User: The target is vacuolar protein-sorting-associated protein 25 from Schizosaccharomyces: MRVPSIYNFPPFFTRQLNDNTWHSQKAAWQMWILLWCRENRQTSITINPELLESSLLHNSTIHRTLPLSVFREIVEDMVKQNLAEWTEKRNPKDVFWVYWRSISEWGNMILKWLSDMGREGSICTFYELQEQYKEVDCLDEVLLHKVLELLMKKGNIELMKGSSGKYSGFKVLKA

The starting nanobody, numbered sequentially, is: DVQLVESGGGLVQPGGSLRLSCAASESISMFTIMAWYRQGPGEQRELVAVIFSTGITVYADSVKGRFTISRDNAKNMVYLLMSNLRPEDTAVYYCNRGIGDPWGQGTQVTVSS

Predicted complex (target, then binder):
């Protein structure tokens, strides 16, 4: 993955005190987080000490690492911008979704696939969807459900419960 | 996939200006990132500018203060206004939705002294 040139600039890894410089630094980190997640097909991040060893926060060429406290500050701003979303409602919040594709974009991709495969009027399980359409296999169960709920609200599908009482599939109404 | 078509390139003198356009075949309002990249002769493609869905922008250091990225969601257009151009800005410029494939044909910008 080609890294932005600022990622090789050592002060990039230290929270800048000047407000204008900080706002620029924050935006550049948010760009990097989105690009890194897309390249790695990763839709969520867990904030833990192991993250400090990842190529997301650690640049081994210049021996610099972004502190987790600064990372959290950047992520909180991403959440305010709807570029990310915490998976937890209460503290501690350690896991968040990263929207390098929006829920709407994921939904449109699924609808197009359903149409291309001639699935209107048929039933599709969550397992079948992710097995047959690998583009969406990076979505965790909760995030996939959120995407499908959007499609249901738009009238494209009807969510269906399996024998366990949990949603496990859907009927394609209009793709 | 969304088709992106770049235009507006050309031959320009150092210190000149150009406005590149990127026309999208579908709505761009749902895309988190739109970006311009460039590739000079014998070089790898590099990120030039990014614009978030919120309107926040990020620039490569080499173009900061000289280039301006913008988006018009109503027209499904992304623009790159380039001013004070230098020979080093000579490259094929590509519009992309932030990451990877597919790439369009790009638009050539040549800054000759």
């Amino acid at each position: 993955m080609r890294v932005p040139s600022i990622y090789n600039f050592p002060p990039f890894f230290t929270r800048q005190l000047n407000d204008n410089t900080w706002h620029s630094q924050k935006a550049a980190w948010q760009m990097w987080i989105l690009l890194w997640c897309r390249e790695n097909r990763q839709t969520s991040i867990t904030i833990n000490p192991e993250l400090l060893e990842s190529s997301l926060l650690h640049n081994s060429t210049i021996h610099r690492t972004l502190p987790l406290s600064v990372f959290r500050e950047i992520v909180e701003d991403m959440v305010k911008q709807n570029l990310a979303e915490w998976t937890e409602k209460r503290n501690p919040k350690d896991v968040f979704w990263v929207y390098w594709r929006s829920i709407s974009e994921w939904g449109n991709m699924i609808l197009k696939w359903l149409s291309d495969m001639g699935r209107e009027g048929s039933i599709c399980t969550f397992y079948e969807l992710q097995e047959q359409y690998k583009e969406v296999d990076c979505l965790d169960e909760v995030l996939l459900h959120k995407v499908l709920e959007l499609l249901m609200k738009k009238g494209n599908i009807e969510l269906m419960k399996g024998s366990s009482g949990k949603y496990s599939g859907f009927k394609v109404l209009k793709a | 996939d969304v088709q992106l078509v770049e235009s507006g390139g050309g031959l320009v003198q150092p210190g000149g200006s150009l406005r590149l356009s990127c026309a999208a075949s579908e709505s761009i309002s749902m895309f988190t990132i739109m970006a311009w990249y460039r590739q000079g002769p014998g070089e790898q493609r590099e990120l030039v500018a990014v614009i978030f869905s919120t309107g926040i922008t990020v620039y490569a250091d080499s173009v900061k203060g000289r280039f301006t990225i913008s988006r018009d969601n109503a027209k499904n257009m992304v623009y790159l206004l380039m001013s004070n151009l230098r020979p080093e800005d000579t490259a094929v410029y590509y519009c992309n939705r932030g990451i990877g494939d597919p790439w369009g044909q790009g638009t050539q910008v040549t800054v000759s002294s």

Reply: All structures and binding outcomes here are computational predictions, and none has been measured.

User: Is predicted binding preserved, improved or reduced following R97W in the nanobody?

Reply: Greatly reduced. R97, in CDR3, forms a salt bridge with target E105, despite lying near the like-charged target R101. With tryptophan, no reliable bound arrangement emerges. A bulky, neutral ring cannot replace that charge pairing, which may explain the loss.

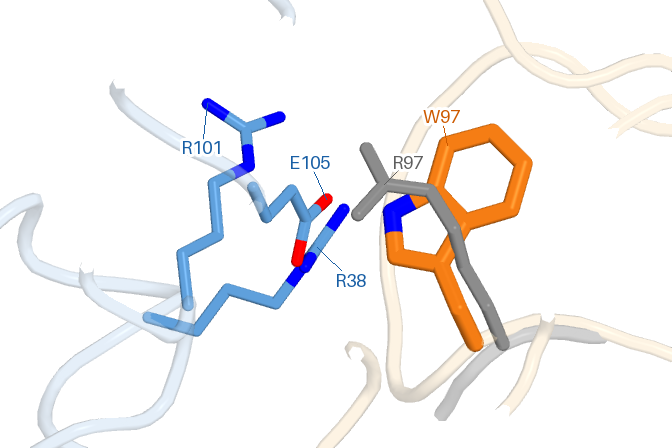
R97W near target R38, R101 and E105, with the old side chain gray, the new one orange and target residues blue. Throughout, dashed lines are the polar contacts of just the one model drawn; a bond that most other predictions lack is treated as absent in the text.

User: For the F52N, T54R mutant, which way does predicted binding change?

Reply: Sharply downward. In CDR2, F52 rests against target Q30, M31 and L83, while T54 hydrogen-bonds to target Q81. The mutant cannot be placed with confidence. Lost hydrophobic surface or crowding by arginine could be responsible.

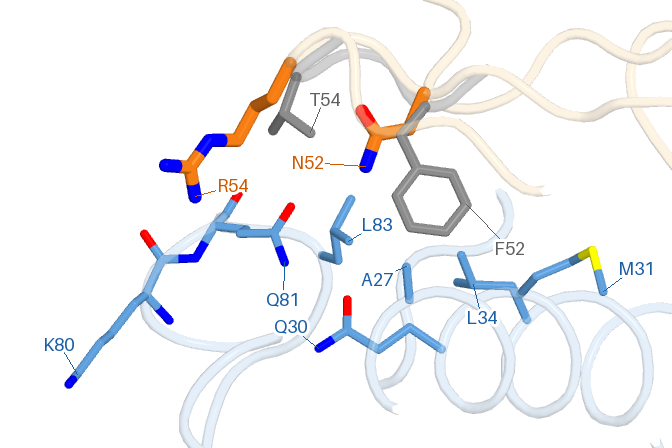
F52N and T54R, overlaid on the earlier pose, near target Q30, M31, Q81 and L83.

User: Compare the I33L, V58Y, R97Y mutant with the incumbent, the best design so far. Which is predicted to bind more tightly?

Reply: The incumbent, by far. I33 only grazes target L34 and L35, while V58 nestles against target A27, A28 and M31. The mutant has no dependable pose. Losing R97's charge again is a suspect, though tyrosine may also be too large at 58.

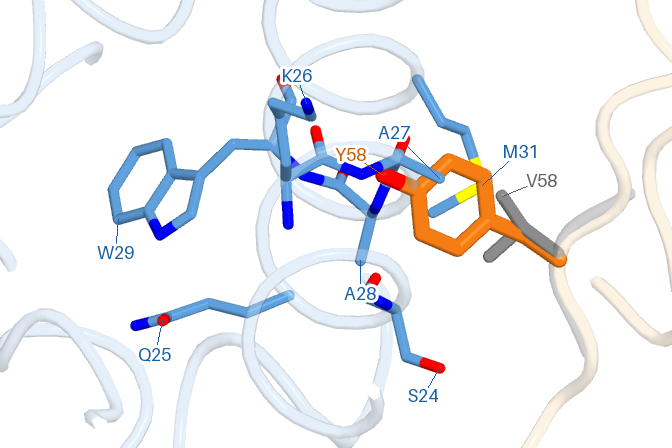
V58Y, overlaid on the earlier pose, near target A27, A28 and M31.

User: In which direction do T32S, S53G and G98S push predicted binding?

Reply: Steeply downward. T32, in CDR1, touches target L34 and hydrogen-bonds to the backbone of target Y99. S53 and G98 hardly reach the target. No convincing complex forms, perhaps because serine lacks threonine's methyl group, or because moving glycines around alters the loops.

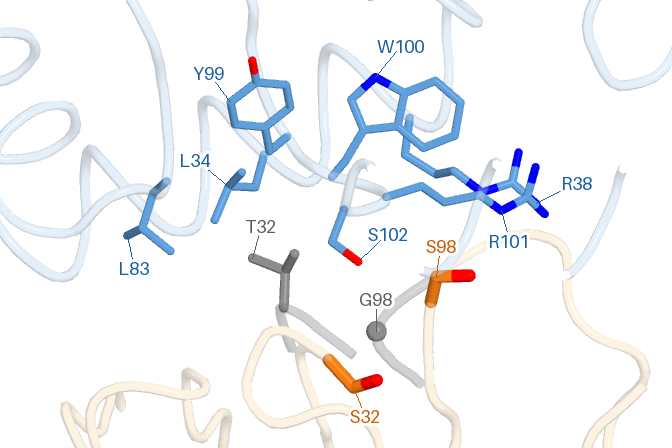
T32S and G98S, overlaid on the earlier pose, near target L34, R38 and Y99.

User: True or false: V58F with I99N is predicted to weaken binding.

Reply: True, severely. I99 lies against target L35 and R38, and polar asparagine may suit that spot poorly. Position 58 also receives an aromatic ring again. The mutant's placement is uncertain, and either swap could be the cause.

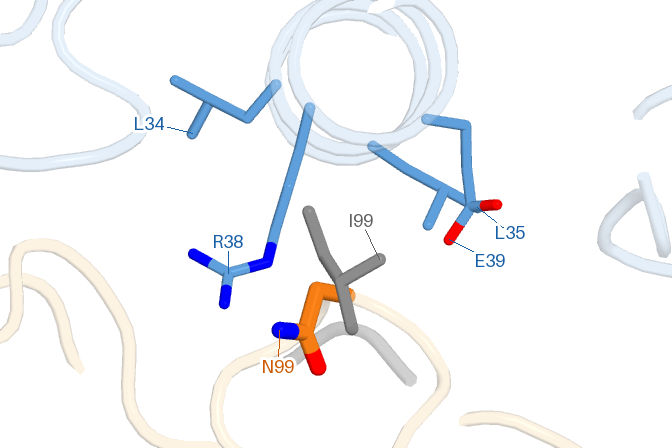
I99N near target L34, L35 and R38.

User: Is predicted binding preserved, improved or reduced following T32V, I56R and D101E?

Reply: Improved, so this becomes the incumbent. Where I56 made little contact, R56 forms a salt bridge with target D77, hydrogen-bonds to target Q30 and leans on target Q81. V32 gives up threonine's hydrogen bond and meets target L83. E101 gains a backbone hydrogen bond with target R38.

The pose shifts, separating binder E46 from target R2, and binder F52 from target Q30 and M31. Arginine's new polar contacts are a plausible source of the gain, but the swaps come together.

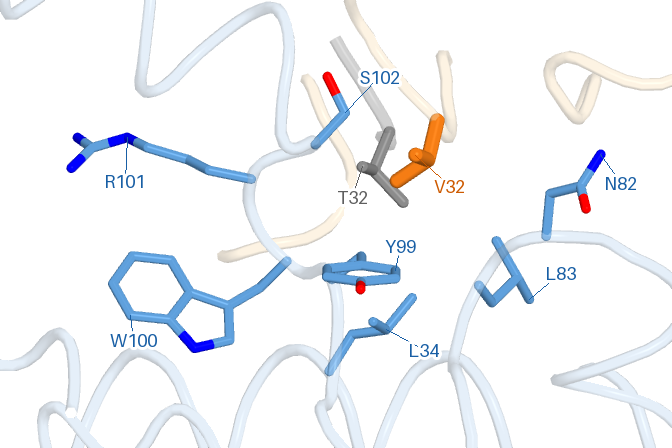
T32V near target L34, L83 and Y99.

User: For I33L alone, which way does predicted binding change?

Reply: Upward, and the swap is kept. I33 now touches target M31 and L34, whereas leucine retains only M31, so the contacts do not explain the gain. Its earlier appearance in a poor mutant came with other swaps and a different incumbent.

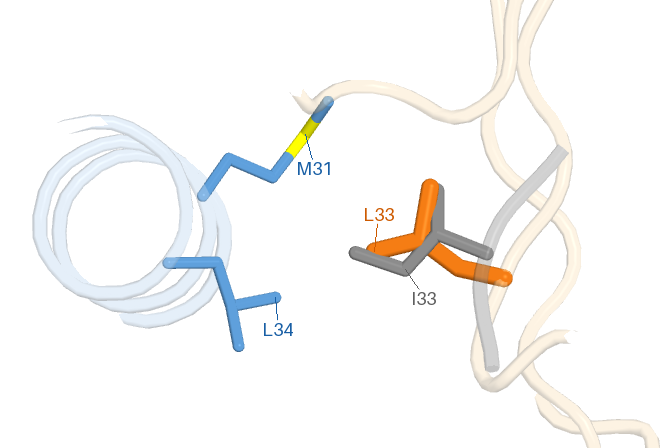
I33L near target M31 and L34.

User: Which is predicted to bind more tightly, the F31E, I99P mutant or the incumbent?

Reply: The incumbent, by a wide margin. F31 lies against target E105, which glutamate scarcely touches and may repel. I99 contacts target L34 and R38, with a backbone hydrogen bond to the latter; proline meets target P4 and L35 instead. As the pose shifts, binder E101 gains a salt bridge with target R38, but binder M30 and T54 lose hydrogen bonds.

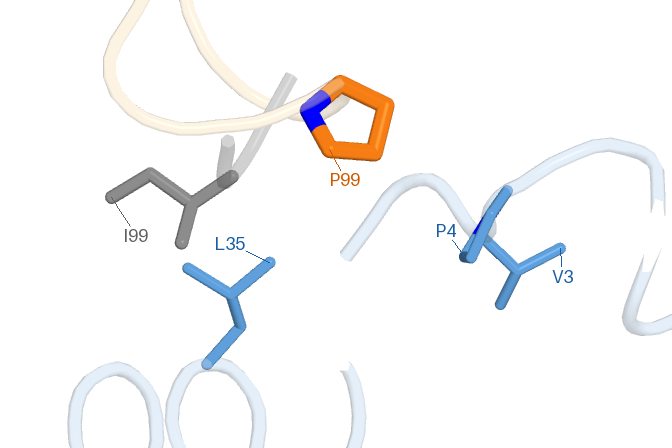
I99P near target V3, P4 and L35, with the old binder overlaid on the new pose.

User: In which direction do F31H, F52H and R97T push predicted binding?

Reply: Far downward, with no trustworthy pose. F31 contacts target E105, and F52 contacts target A27 and L83; histidine makes both positions more polar. Threonine also removes the charge that pairs R97 with target E105. Any of these could contribute.

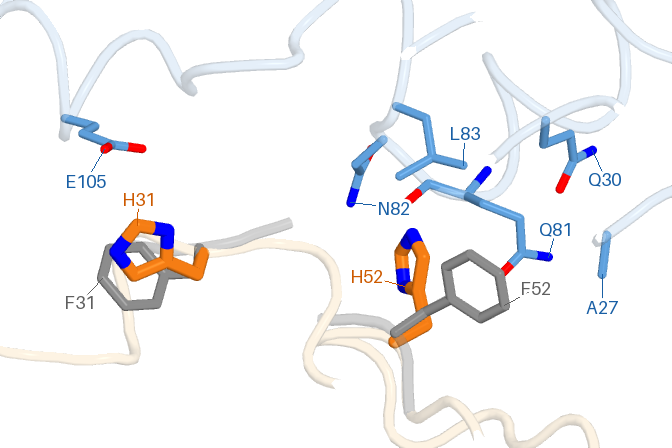
F52H and F31H, overlaid on the earlier pose, near target A27, L83 and E105.

User: True or false: F52L with I99F is predicted to weaken binding.

Reply: False. Predicted binding becomes much stronger, making this the incumbent. F99 lies against target R38, W100 and R101, where I99 reached target L34 and R38. An aromatic ring suits such neighbors, offering a flat face to arginine and tryptophan.

L52 only brushes the target, but the pose shifts, bringing binder V32 onto target L34 and binder L33 onto target L34 and L35. Better packing seems to outweigh the hydrogen bonds lost at binder positions 30, 54, 99 and 101, though neither swap can take sole credit.

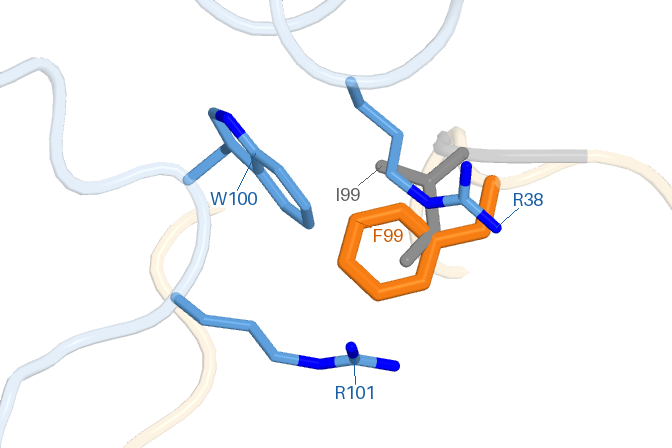
I99F near target R38, W100 and R101, with the old binder overlaid on the new pose.

User: Is predicted binding preserved, improved or reduced following R56L, G98K and F99P?

Reply: Heavily reduced, and the complex no longer resolves reliably. Leucine cannot reproduce R56's bonds to target D77 and Q30, and proline removes the ring at 99. Lysine at 98 may also bring positive charge near target R38.

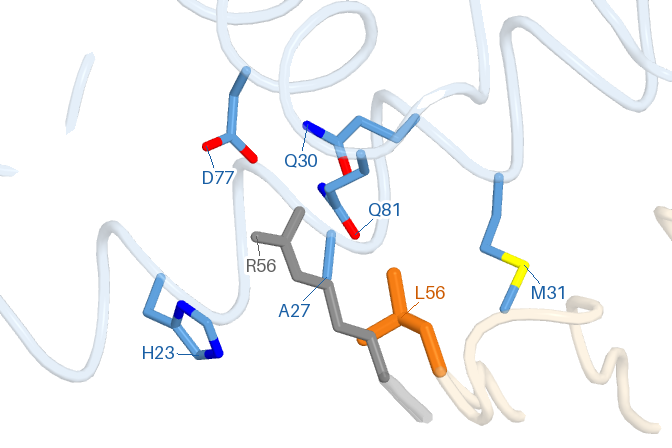
R56L near target Q30, D77 and Q81.

User: For the S53L, R97L mutant, which way does predicted binding change?

Reply: Strongly downward. S53 only skims target L83, and neither leucine holds a steady contact. The salt bridge to target E105 disappears, and binder L33 leaves target M31 and L34. This fits the idea that R97 anchors the interface, although S53L may contribute.

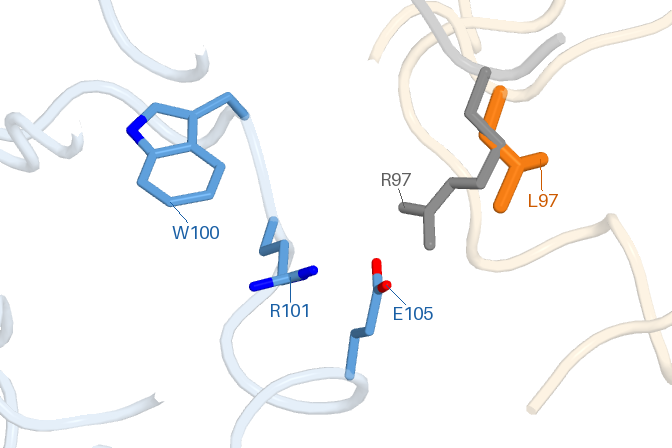
R97L near target W100, R101 and E105.

User: Which is predicted to bind more tightly, the M30I, T54G, R56S mutant or the incumbent?

Reply: The incumbent, by a lot. I30 keeps methionine's contacts with target S104 and E105 and adds a backbone hydrogen bond to target S102, but loses target N108. Glycine gives up T54's packing against target Q81 and L83, and serine loses R56's polar bonds. Shortening both CDR2 side chains probably loosens that edge of the interface.

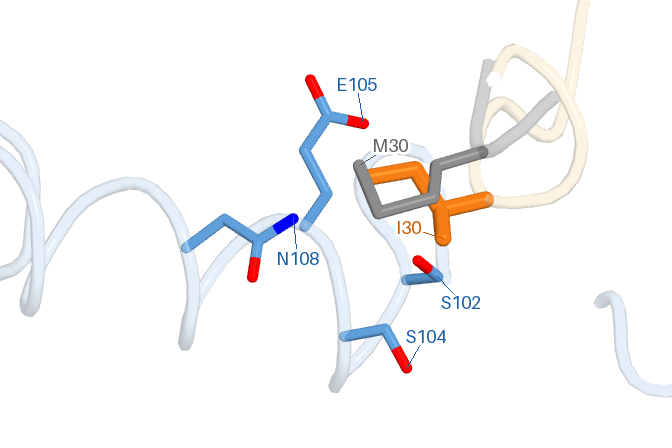
M30I near target S102, S104, E105 and N108.

User: In which direction does F99G push predicted binding?

Reply: Downward. Glycine has no lasting contact where the ring met target R38, W100 and R101, and binder R97 now sits near the like-charged target R38. As a lone swap, this supports a real contribution from the ring in the model.

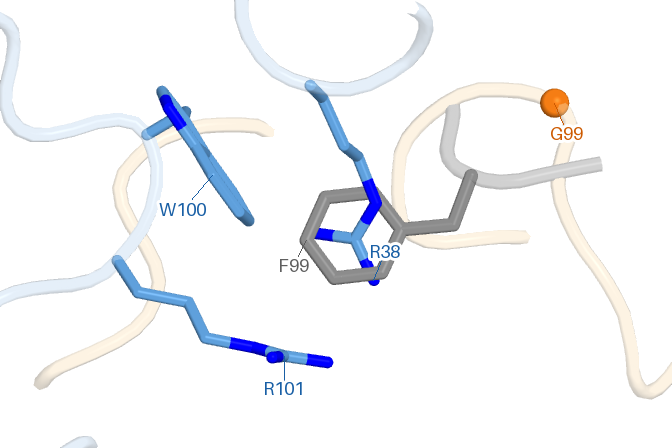
F99G near target R38, W100 and R101.

User: True or false: M30E, V32T and R56T together are predicted to weaken binding.

Reply: False; predicted binding barely shifts, and the incumbent stays. T56 touches only target A27, losing arginine's polar bonds. However, E30 trades some packing for hydrogen bonds to target S102 and S104. T32 keeps valine's contact with target L34, adds target Y99 and W100, and hydrogen-bonds to the Y99 backbone. These gains may offset the loss, so R56 is not indispensable.

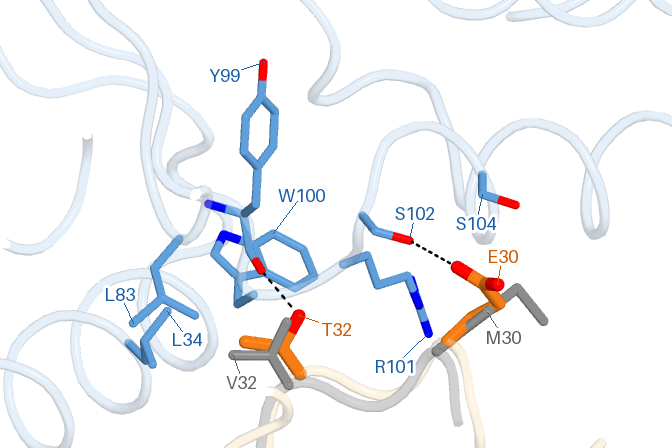
V32T and M30E near target L34, Y99, W100, S102 and S104.

User: Which design is best overall, and what does this target want?

Reply: The best carries T32V, I33L, F52L, I56R, I99F and D101E, and is predicted to bind far better than the start: DVQLVESGGGLVQPGGSLRLSCAASESISMFVLMAWYRQGPGEQRELVAVILSTGRTVYADSVKGRFTISRDNAKNMVYLLMSNLRPEDTAVYYCNRGFGEPWGQGTQVTVSS

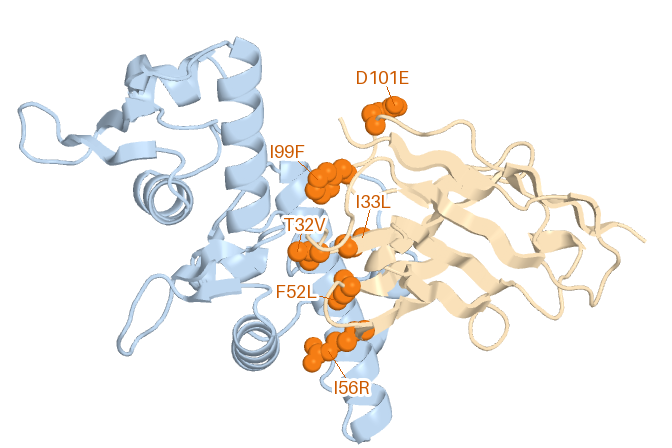
The final complex, with the target pale blue, the binder pale orange and side chains that differ from the start as orange spheres.

The predictions favor a hydrophobic center, with binder V32, L33, L47, V50 and V58 covering the target helix that bears A27, M31, L34 and L35. In CDR3, they favor arginine at 97, paired with target E105, and an aromatic ring at 99 against target R38, W100 and R101.

At the edges, binder M30 and F31 meet the helix around target E105, T54 rests on target Q81 and L83, and R56 reaches target D77 and Q30. There is some latitude here, since E30, T32 and T56 together do about as well.

The clearest things to avoid are replacing R97 with a neutral residue and stripping the side chain from 99. Aromatics at 58, proline at 99 and polar residues at 31 or 52 also look unfavorable, although each appears only alongside other swaps.